# Designing a minibinder for a DOMON-like domain

An exposed aromatic ring among acidic and polar residues poses a double problem: a binder must cover the ring while giving its neighbours partners to replace the water they lose. This site, on a DOMON-like domain-containing protein from Pseudomonadota, presented that problem to a 64-residue helical minibinder. All structures and binding effects here were model predictions, and experiments might show otherwise.

Target sequence: MKSPILVPHPDCPPPDSVEVAVGWTLDVELLTLEVRVSDPFHTILWPAPAVGRADNLWQTSCFEAFIGSDTGSGYAEFNLSPSGAWAAYGFDDYRIGMRDLDLTAPPQIARTASNHWQATLDLTGLADLIGPAPWRLAITAVIEAEDGRKSYWSLAHPPGKPDFHHADCFAARLG

Starting binder: MHKTKAQLAAMTEAQIKEVYREAMANGEKNLDYIEAILDALIAKNPRLADSKPDTLAVQRIKVQ

Computed backbone of the complex, before any changes:
């Protein structure tokens, strides 16, 4: 399992002493993500428990995974709220053709310890959308602090403003 | 230089936060020391227990 530290975007300074570590494994078509957030000064707002598919989850603290074609322009976006709510979208190209994805099984996200989450994503059928593995992976987070500010975390960032859909963010490989 | 548990207990919450910041900025590797700082913070502000990092799991892992 790989466990890199997410990079906070420099234009949106992170809360004091917060770190976000992630890890992932792919077993056949089941992607397991781990997110560990260090918040020793209790600066982060976590959303209240929720269930099911919802839009606009990024308006509060939210973990995200993007899985894109290695050879084409298509990708999927999964929003994985610490609340347990989720969303899944498909795209034909950078922010183009956005639509809800019908999933074989809903993503699961559960808190496993203080500020530690595990999410599972059943990727059955994803190849029909974006072609066969190997794929490119972006792991990102929006972190909302108690003071109302948001920070934007990713494996990598493009130049300029935070933009999780940018190809530069897809810094890891699956498959 | 590491603070003892007695020294940490005598500090204010703000001072203990600064000890933590310094330890992280210096790449502190002693997990028992990090835990002592966190425990001292929680002793000053019990609310912080809800967000205490797991020091056994908080080790930074290099990208492979």
């Amino acid at each position: 399992m790989k466990s890199p530290i997410l990079v906070p975007h420099p234009d949106c300074p992170p809360p004091d002493s917060v770190e976000v570590a992630v890890g992932w494994t792919l077993d056949v078509e089941l992607l397991t993500l781990e997110v560990r957030v260090s918040d020793p000064f209790h600066t982060i707002l976590w959303p209240a428990p929720a269930v099911g598919r919802a839009d606009n989850l990024w308006q509060t603290s939210c973990f995200e995974a993007f899985i894109g074609s290695d050879t084409g322009s298509g990708y999927a976006e999964f929003n994985l709220s610490p609340s347990g709510a989720w969303a899944a979208y498909g795209f034909d190209d950078y922010r183009i053709g956005m639509r809800d994805l019908d999933l074989t099984a809903p993503p699961q996200i559960a808190r496993t310890a203080s500020n530690h989450w595990q999410a599972t994503l059943d990727l059955t059928g994803l190849a029909d959308l974006i072609g066969p593995a190997p794929w490119r992976l972006a792991i990102t987070a929006v972190i909302e602090a108690e003071d109302g500010r948001k920070s934007y975390w990713s494996l990598a960032h493009p130049p300029g403003k935070p933009d999780f859909h940018h190809a530069d963010c897809f810094a890891a490989r699956l498959g | 230089m590491h603070k003892t548990k007695a020294q940490l207990a005598a500090m204010t919450e703000a001072q203990i936060k600064e000890v933590y910041r310094e330890a992280m900025a210096n790449g502190e590797k002693n997990l028992d020391y990090i835990e002592a700082i966190l425990d001292a913070l929680i002793a000053k502000n019990p609310r912080l227990a809800d967000s205490k990092p797991d020091t056994l799991a908080v080790q930074r892992i290099k990208v492979q």

At the start, binder Lys17, Tyr20, Arg21, Leu41 and Leu48 surrounded target Phe41. The binder's fourth helix ran from target His42 across neighbouring strands toward the target's N-terminus. Each candidate was made from the working design, meaning the best binder up to that point.

1. The K17F, Y20I and S51K candidate was predicted to be a far weaker binder than the starting design. Binder Lys17 and Tyr20 had rested against target Phe41, while binder Ser51 hydrogen-bonded to the backbone of target Asp39 and His42. Lysine may have been too long for the serine's niche, but no reliable pose emerged to test that idea.

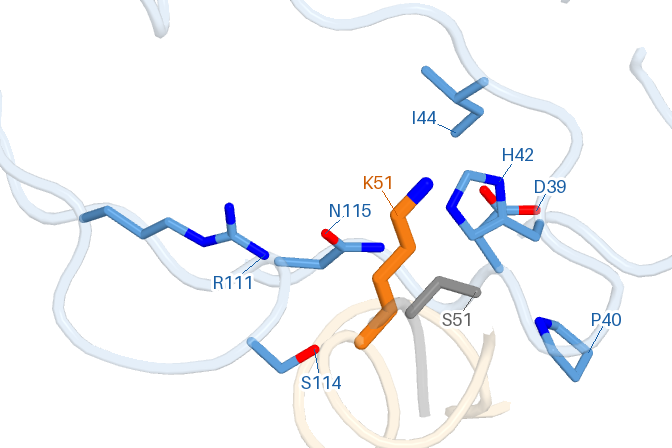
S51K overlaid on the earlier pose near target Asp39 and His42, with the old side chain gray, the new one orange and target residues blue. Here and below, any dashes link polar atoms that lie close in one sampled model; only those that persist from model to model count as bonds in the text.

2. R47K left predicted affinity about level, and the working design kept its arginine. Lysine preserved the packing against target His42 and the salt bridge to target Glu146, but lost the hydrogen bond to that histidine. In this setting, a long cationic side chain appeared sufficient.

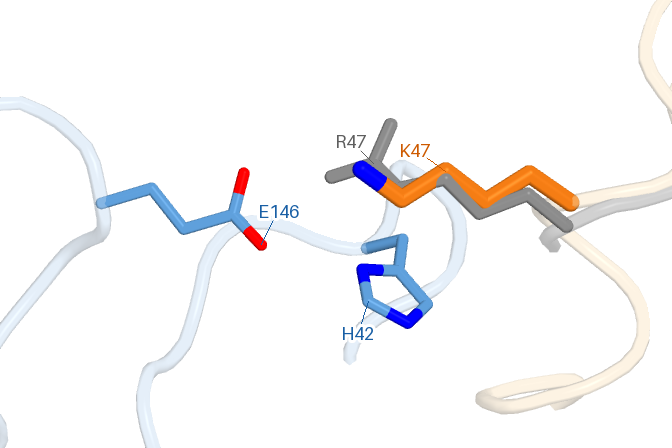
R47K beside target His42 and Glu146.

3. K17E, R47Q and D50F marked a steep regression in modelled binding, with no dependable pose. The edits removed positive charges beside target Phe41 and Glu146, and put a bulky ring where binder Asp50 had made a backbone hydrogen bond to target Ser114. Either charge or bulk could have been responsible.

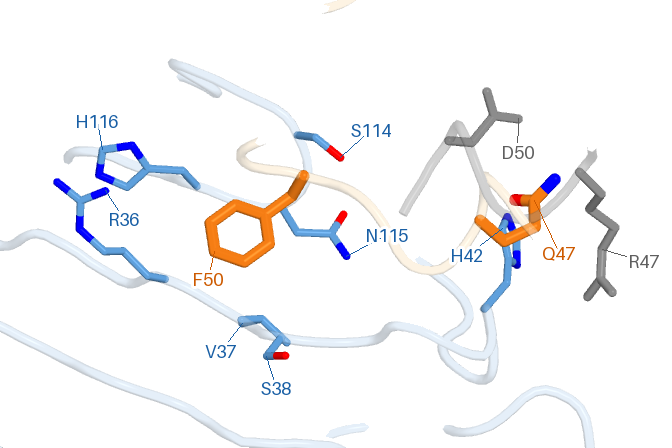
D50F and R47Q overlaid on the earlier pose near target His42, Ser114 and Asn115.

4. The outcome of A49L, R60H and I61M was a large predicted loss of binding. Binder Arg60 had lain against target Ile5 and paired with target Glu19, a salt bridge that the shorter, mostly neutral histidine would struggle to keep. The other two positions had only grazed the target, but without a trustworthy pose neither could be cleared.

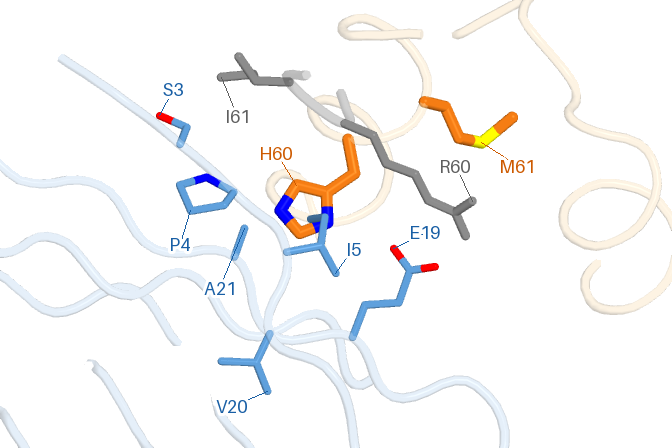
R60H and I61M overlaid on the earlier pose near target Ser3, Ile5 and Glu19.

5. The R21F, L48H and K52N candidate showed sharply reduced computed binding and could not be placed reliably. Phenylalanine could not replace binder Arg21's salt bridge to target Asp16, and histidine brought polarity where binder Leu48 had covered target Phe41 and His42. Binder Lys52 had merely brushed target Ser114.

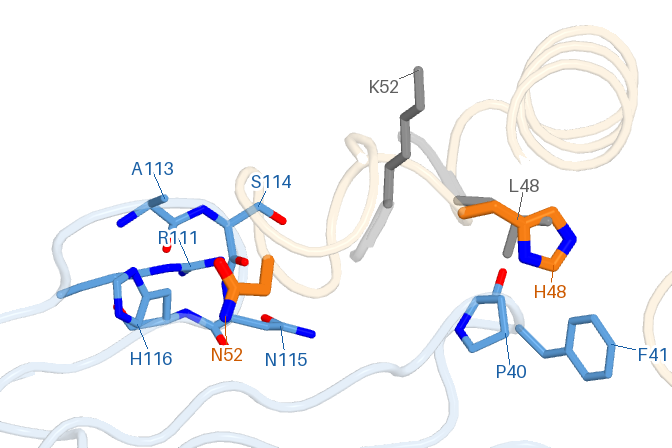
L48H and K52N overlaid on the earlier pose near target Phe41 and Ser114.

6. The R21E candidate was predicted to bind far more weakly than the working design. Arginine had offered both a surface for target Phe41 and a countercharge for target Asp16. No convincing pose remained, and since this edit stood alone, turning an attraction into a repulsion was a plausible cause.

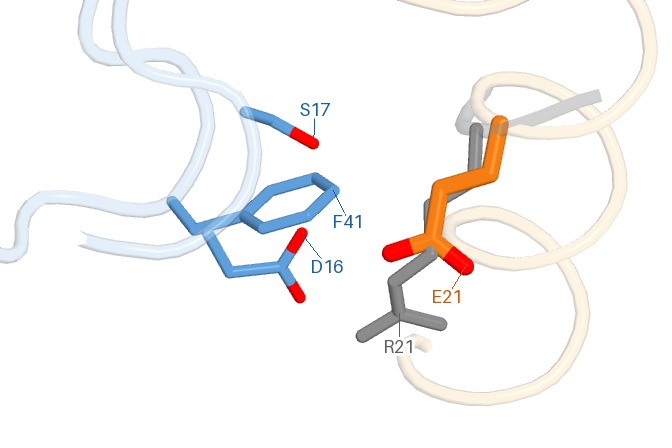
R21E overlaid on the earlier pose near target Asp16 and Phe41.

7. S51I, V58R and Q64M led to a large drop in predicted affinity and an uncertain pose. Isoleucine lacked the hydroxyl that had linked binder Ser51 to the backbone of target Asp39 and His42. Binder Val58 and Gln64 had only skimmed target Ser38 and Lys2, respectively, although their replacements may also have interfered.

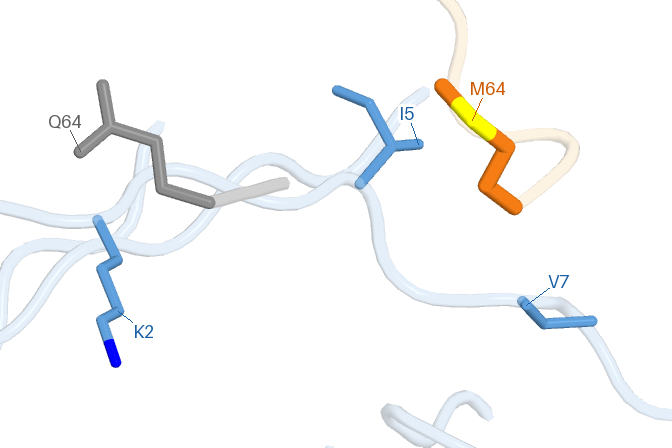
Q64M overlaid on the earlier pose near target Lys2, Ile5 and Val7.

8. R47Y, A49G and R60H amounted to a major setback in computed binding, leaving no credible pose. The arginines that had paired with target Glu146 and Glu19 disappeared together. Glycine, at a position that had scarcely met the target, may also have loosened the binder's fourth helix.

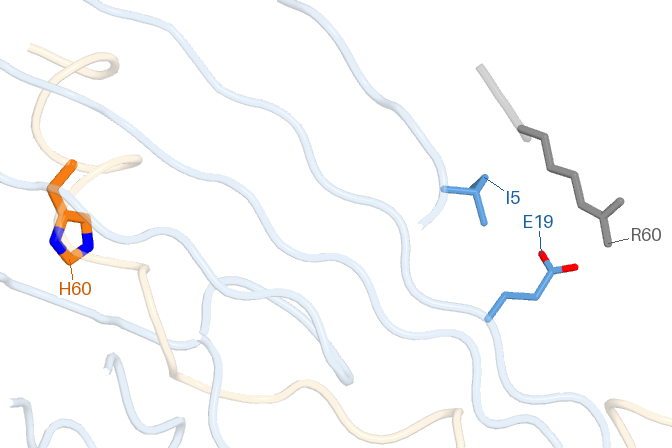
R60H overlaid on the earlier pose near target Ile5 and Glu19.

9. The result of R47E was a severe loss of predicted binding. Binder Arg47 had engaged target His42 and Glu146, whereas the glutamate version found no secure placement. Given that lysine had been tolerated, the likely problem was a negative charge facing the target's own glutamate.

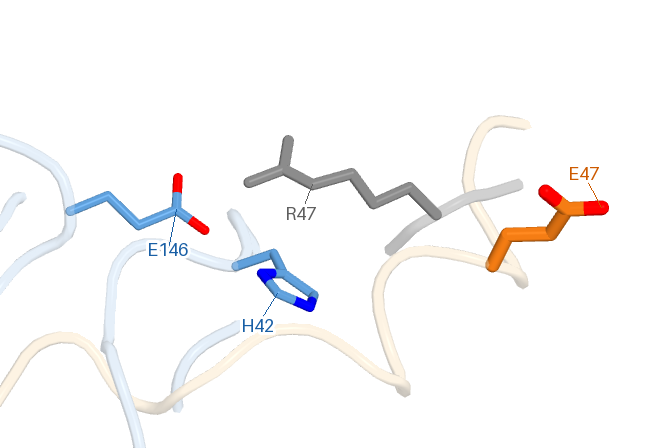
R47E overlaid on the earlier pose near target His42 and Glu146.

10. The K5E, D39N and V58M candidate showed improved predicted binding and became the working design. Where valine had hardly reached target Ser38, binder Met58 lay across target Glu19, Arg36 and Ser38, and binder Ile61 gained contact with target Ala21. The longer, flexible side chain probably filled space over the strands. The other edited positions made no lasting target contact, although their contribution could not be separated.

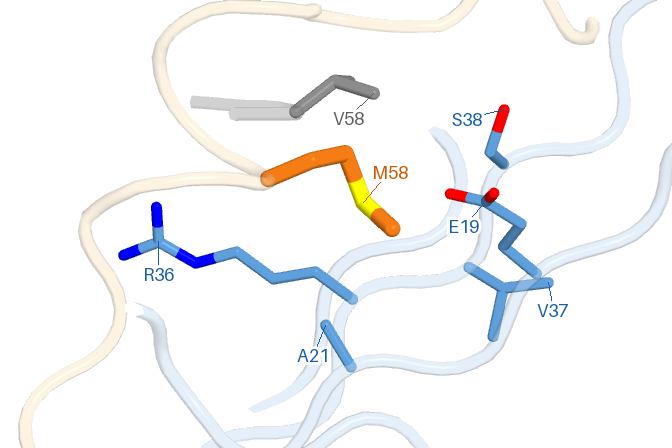
V58M beside target Glu19, Arg36 and Ser38.

11. With Y20I, R21N and I61L, the binder was expected to be much weaker than the working design, and its pose was unresolved. Binder Tyr20 had covered target Ser17, Pro40 and Phe41, binder Arg21 had paired with target Asp16, and binder Ile61 had met target Ser3, Ala21 and Arg36. Losing the ring and the charge together may have undone the second helix's hold.

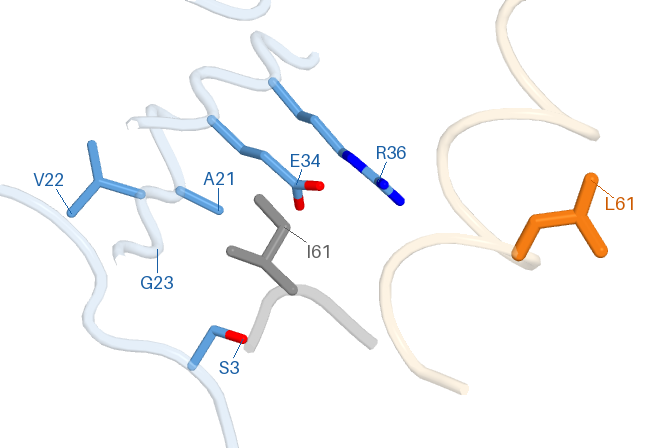
I61L overlaid on the earlier pose near target Ser3, Ala21 and Arg36.

12. R47V, D50E and S51G brought a loss of predicted affinity. In a shifted pose, binder Val47 still touched target His42 but could not pair with target Glu146. Binder Glu50 hydrogen-bonded to target His42 in place of Ser114, and binder Gly51 held target Asp39 through the backbone alone. Packing also lapsed between binder Met58 and target Ser38, and between binder Ile61 and target Ala21, so the new bonds apparently failed to compensate.

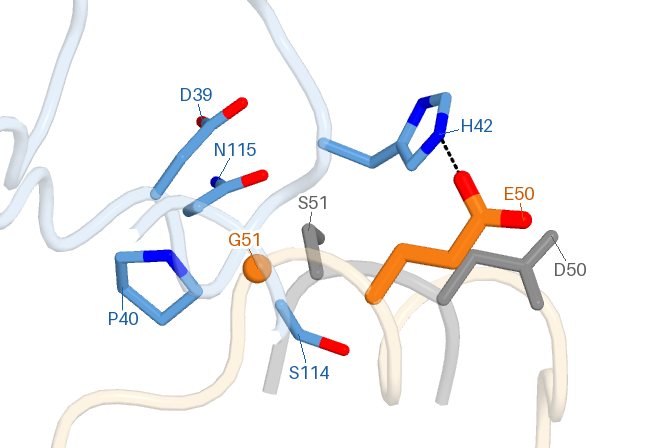
S51G and D50E beside target Asp39, His42 and Ser114.

13. R21S, L38M and I61M registered a large regression in modelled binding, without a clear pose. Serine could not reproduce binder Arg21's salt bridge to target Asp16. The methionines replaced a leucine that had brushed target Pro40 and an isoleucine seated against target Ala21 and Arg36, so altered packing may have added to the cost.

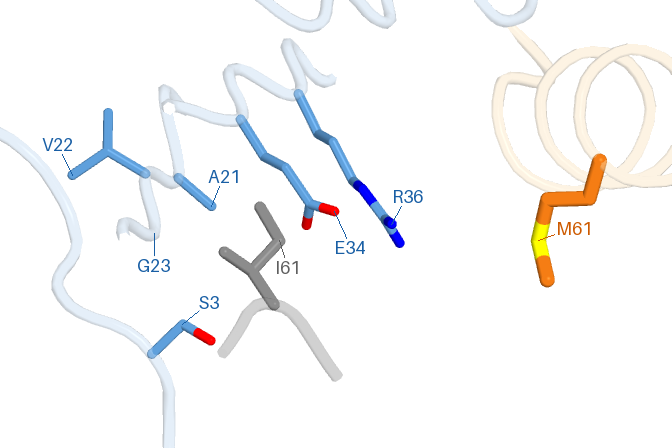
I61M overlaid on the earlier pose near target Ser3, Ala21 and Arg36.

14. The outcome of R47K, now in the Met58 background, was a loss of predicted binding. Lysine again kept the salt bridge to target Glu146 while giving up hydrogen bonding to target His42. This time binder Met58 also lost target Ser38, and binder Ile61 lost target Ala21. A previously neutral edit thus seemed to depend on packing farther along the helix.

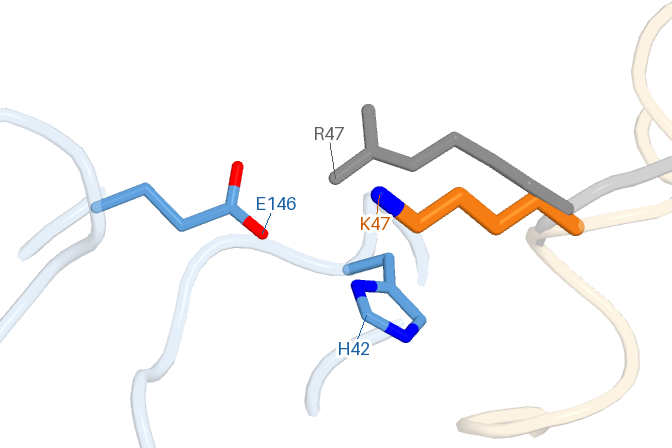
R47K beside target His42 and Glu146.

15. The M24K, R47K and V63A candidate showed greatly improved predicted binding, and all three edits were carried forward. Binder Lys24 formed a salt bridge with target Glu19, where methionine had made no stable contact. The pose shifted: binder Lys47 only grazed target His42, binder Ala63 left target Pro4, and binder Ser51 released target Asp39. In exchange, binder Asp50 hydrogen-bonded to target His42, while binder Asp54 paired with target Arg36 and bonded to the backbone of target Asn115. The new charge pairs plausibly favored this arrangement, but no single edit could be credited.

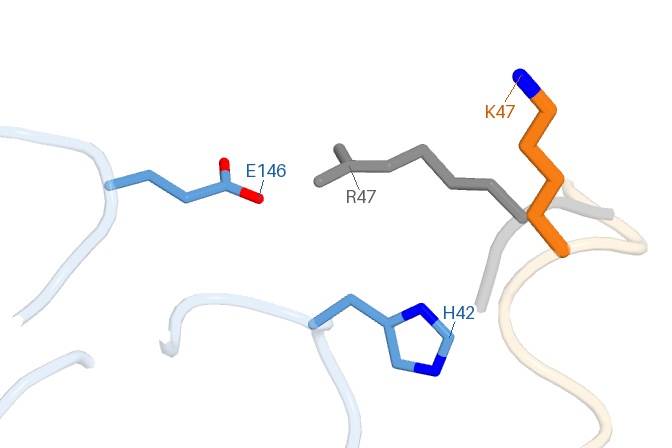
R47K with target His42 and Glu146.

16. The Q59W candidate was predicted to be a stronger binder and became the working design. Glutamine had hydrogen-bonded to target Glu19, yet tryptophan made no persistent target contact, so its own contacts did not explain the gain. Elsewhere, binder Lys24 reached the backbone of target Asp16, binder Asp50 settled against target Ser114, and binder Met58 met target Val37. Binder Tyr20 lost target Ser17, and binder Thr55 lost its hydrogen bond to target Ser38.

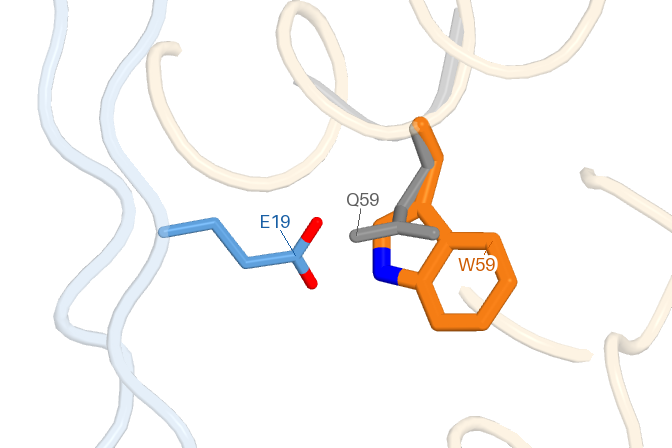
Q59W with target Glu19.

17. Y20E, K24A and L48I produced a steep fall in computed affinity and no settled pose. Glutamate put a charge where binder Tyr20 had covered target Pro40 and Phe41, and alanine removed the amine bonded to target Asp16's backbone. Isoleucine's different branching may also have fitted poorly against target Phe41 and His42.

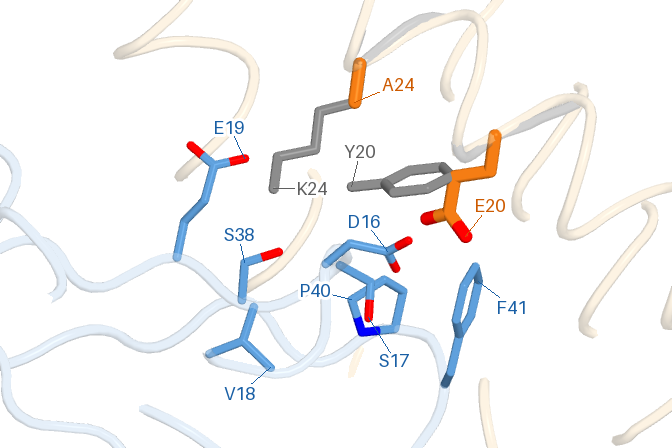
Y20E and K24A overlaid on the earlier pose near target Asp16, Glu19, Pro40 and Phe41.

18. K17Y, K24Q and D54I represented a major step back in predicted binding, with placement uncertain. The lysines had touched target Phe41 and Glu19, respectively, and binder Asp54 had made polar links to target Arg36 and Asn115 that an isoleucine side chain could not. Lost charge complementarity was one reasonable explanation.

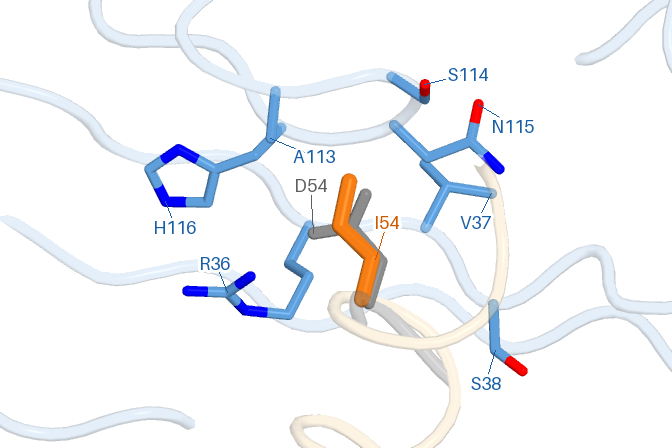
D54I overlaid on the earlier pose near target Arg36 and Asn115.

19. The result of K17F, R21Y and K24N was a large loss of modelled binding, with no reliable pose. These edits stripped positive charge from the helix facing target Asp16, Glu19 and Phe41. Extra aromatic rings apparently could not substitute for long side chains combining a hydrocarbon stem with a charged tip.

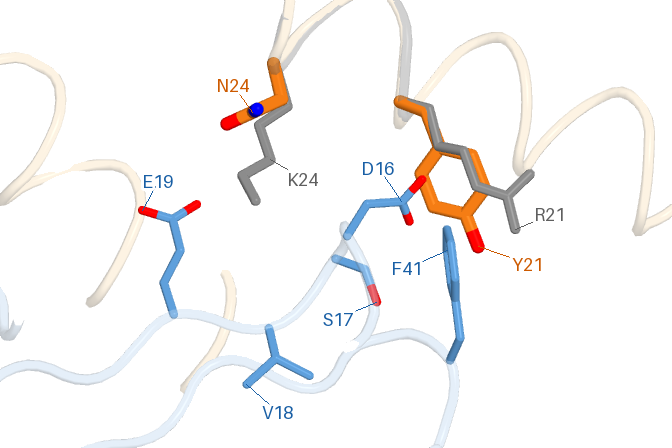
K24N and R21Y overlaid on the earlier pose near target Asp16, Glu19 and Phe41.

The best design was candidate 16, which carried K5E, M24K, D39N, R47K, V58M, Q59W and V63A. It had a confidently modelled interface and was predicted to bind far better than the starting design.

Final binder: MHKTEAQLAAMTEAQIKEVYREAKANGEKNLDYIEAILNALIAKNPKLADSKPDTLAMWRIKAQ

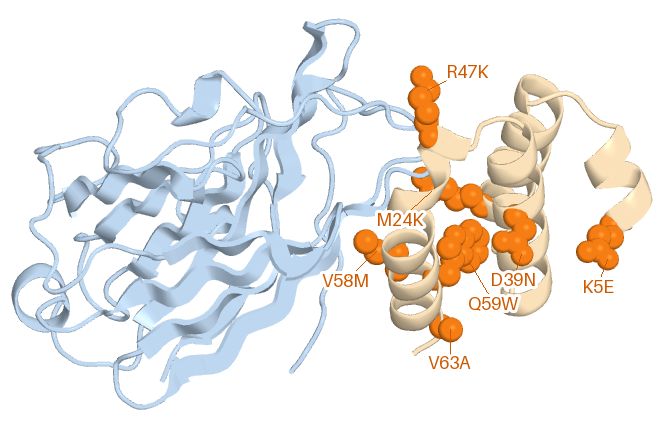
The final complex, with the target pale blue, the binder pale orange and side chains that differ from the start as orange spheres.

The predictions favored a binder that enclosed target Phe41 with Tyr20, Leu41, Leu48 and the long side chains of Lys17 and Arg21. Around that core, they favored cations at binder positions 21, 24 and 62 facing target Asp16 and Glu19, an acid at 54 facing target Arg36, and a hydrogen-bonding aspartate at 50 beside target His42 and Ser114. A flexible hydrophobic residue at binder position 58 suited the target's strands, while tryptophan at 59 seemed to help indirectly. Most of these preferences rested on contacts or grouped edits. The clearest thing to avoid was glutamate at binder position 21 or 47, each tested alone in the starting design, and every combination that removed binder Tyr20, Arg21 or Lys24 was also predicted to bind far worse.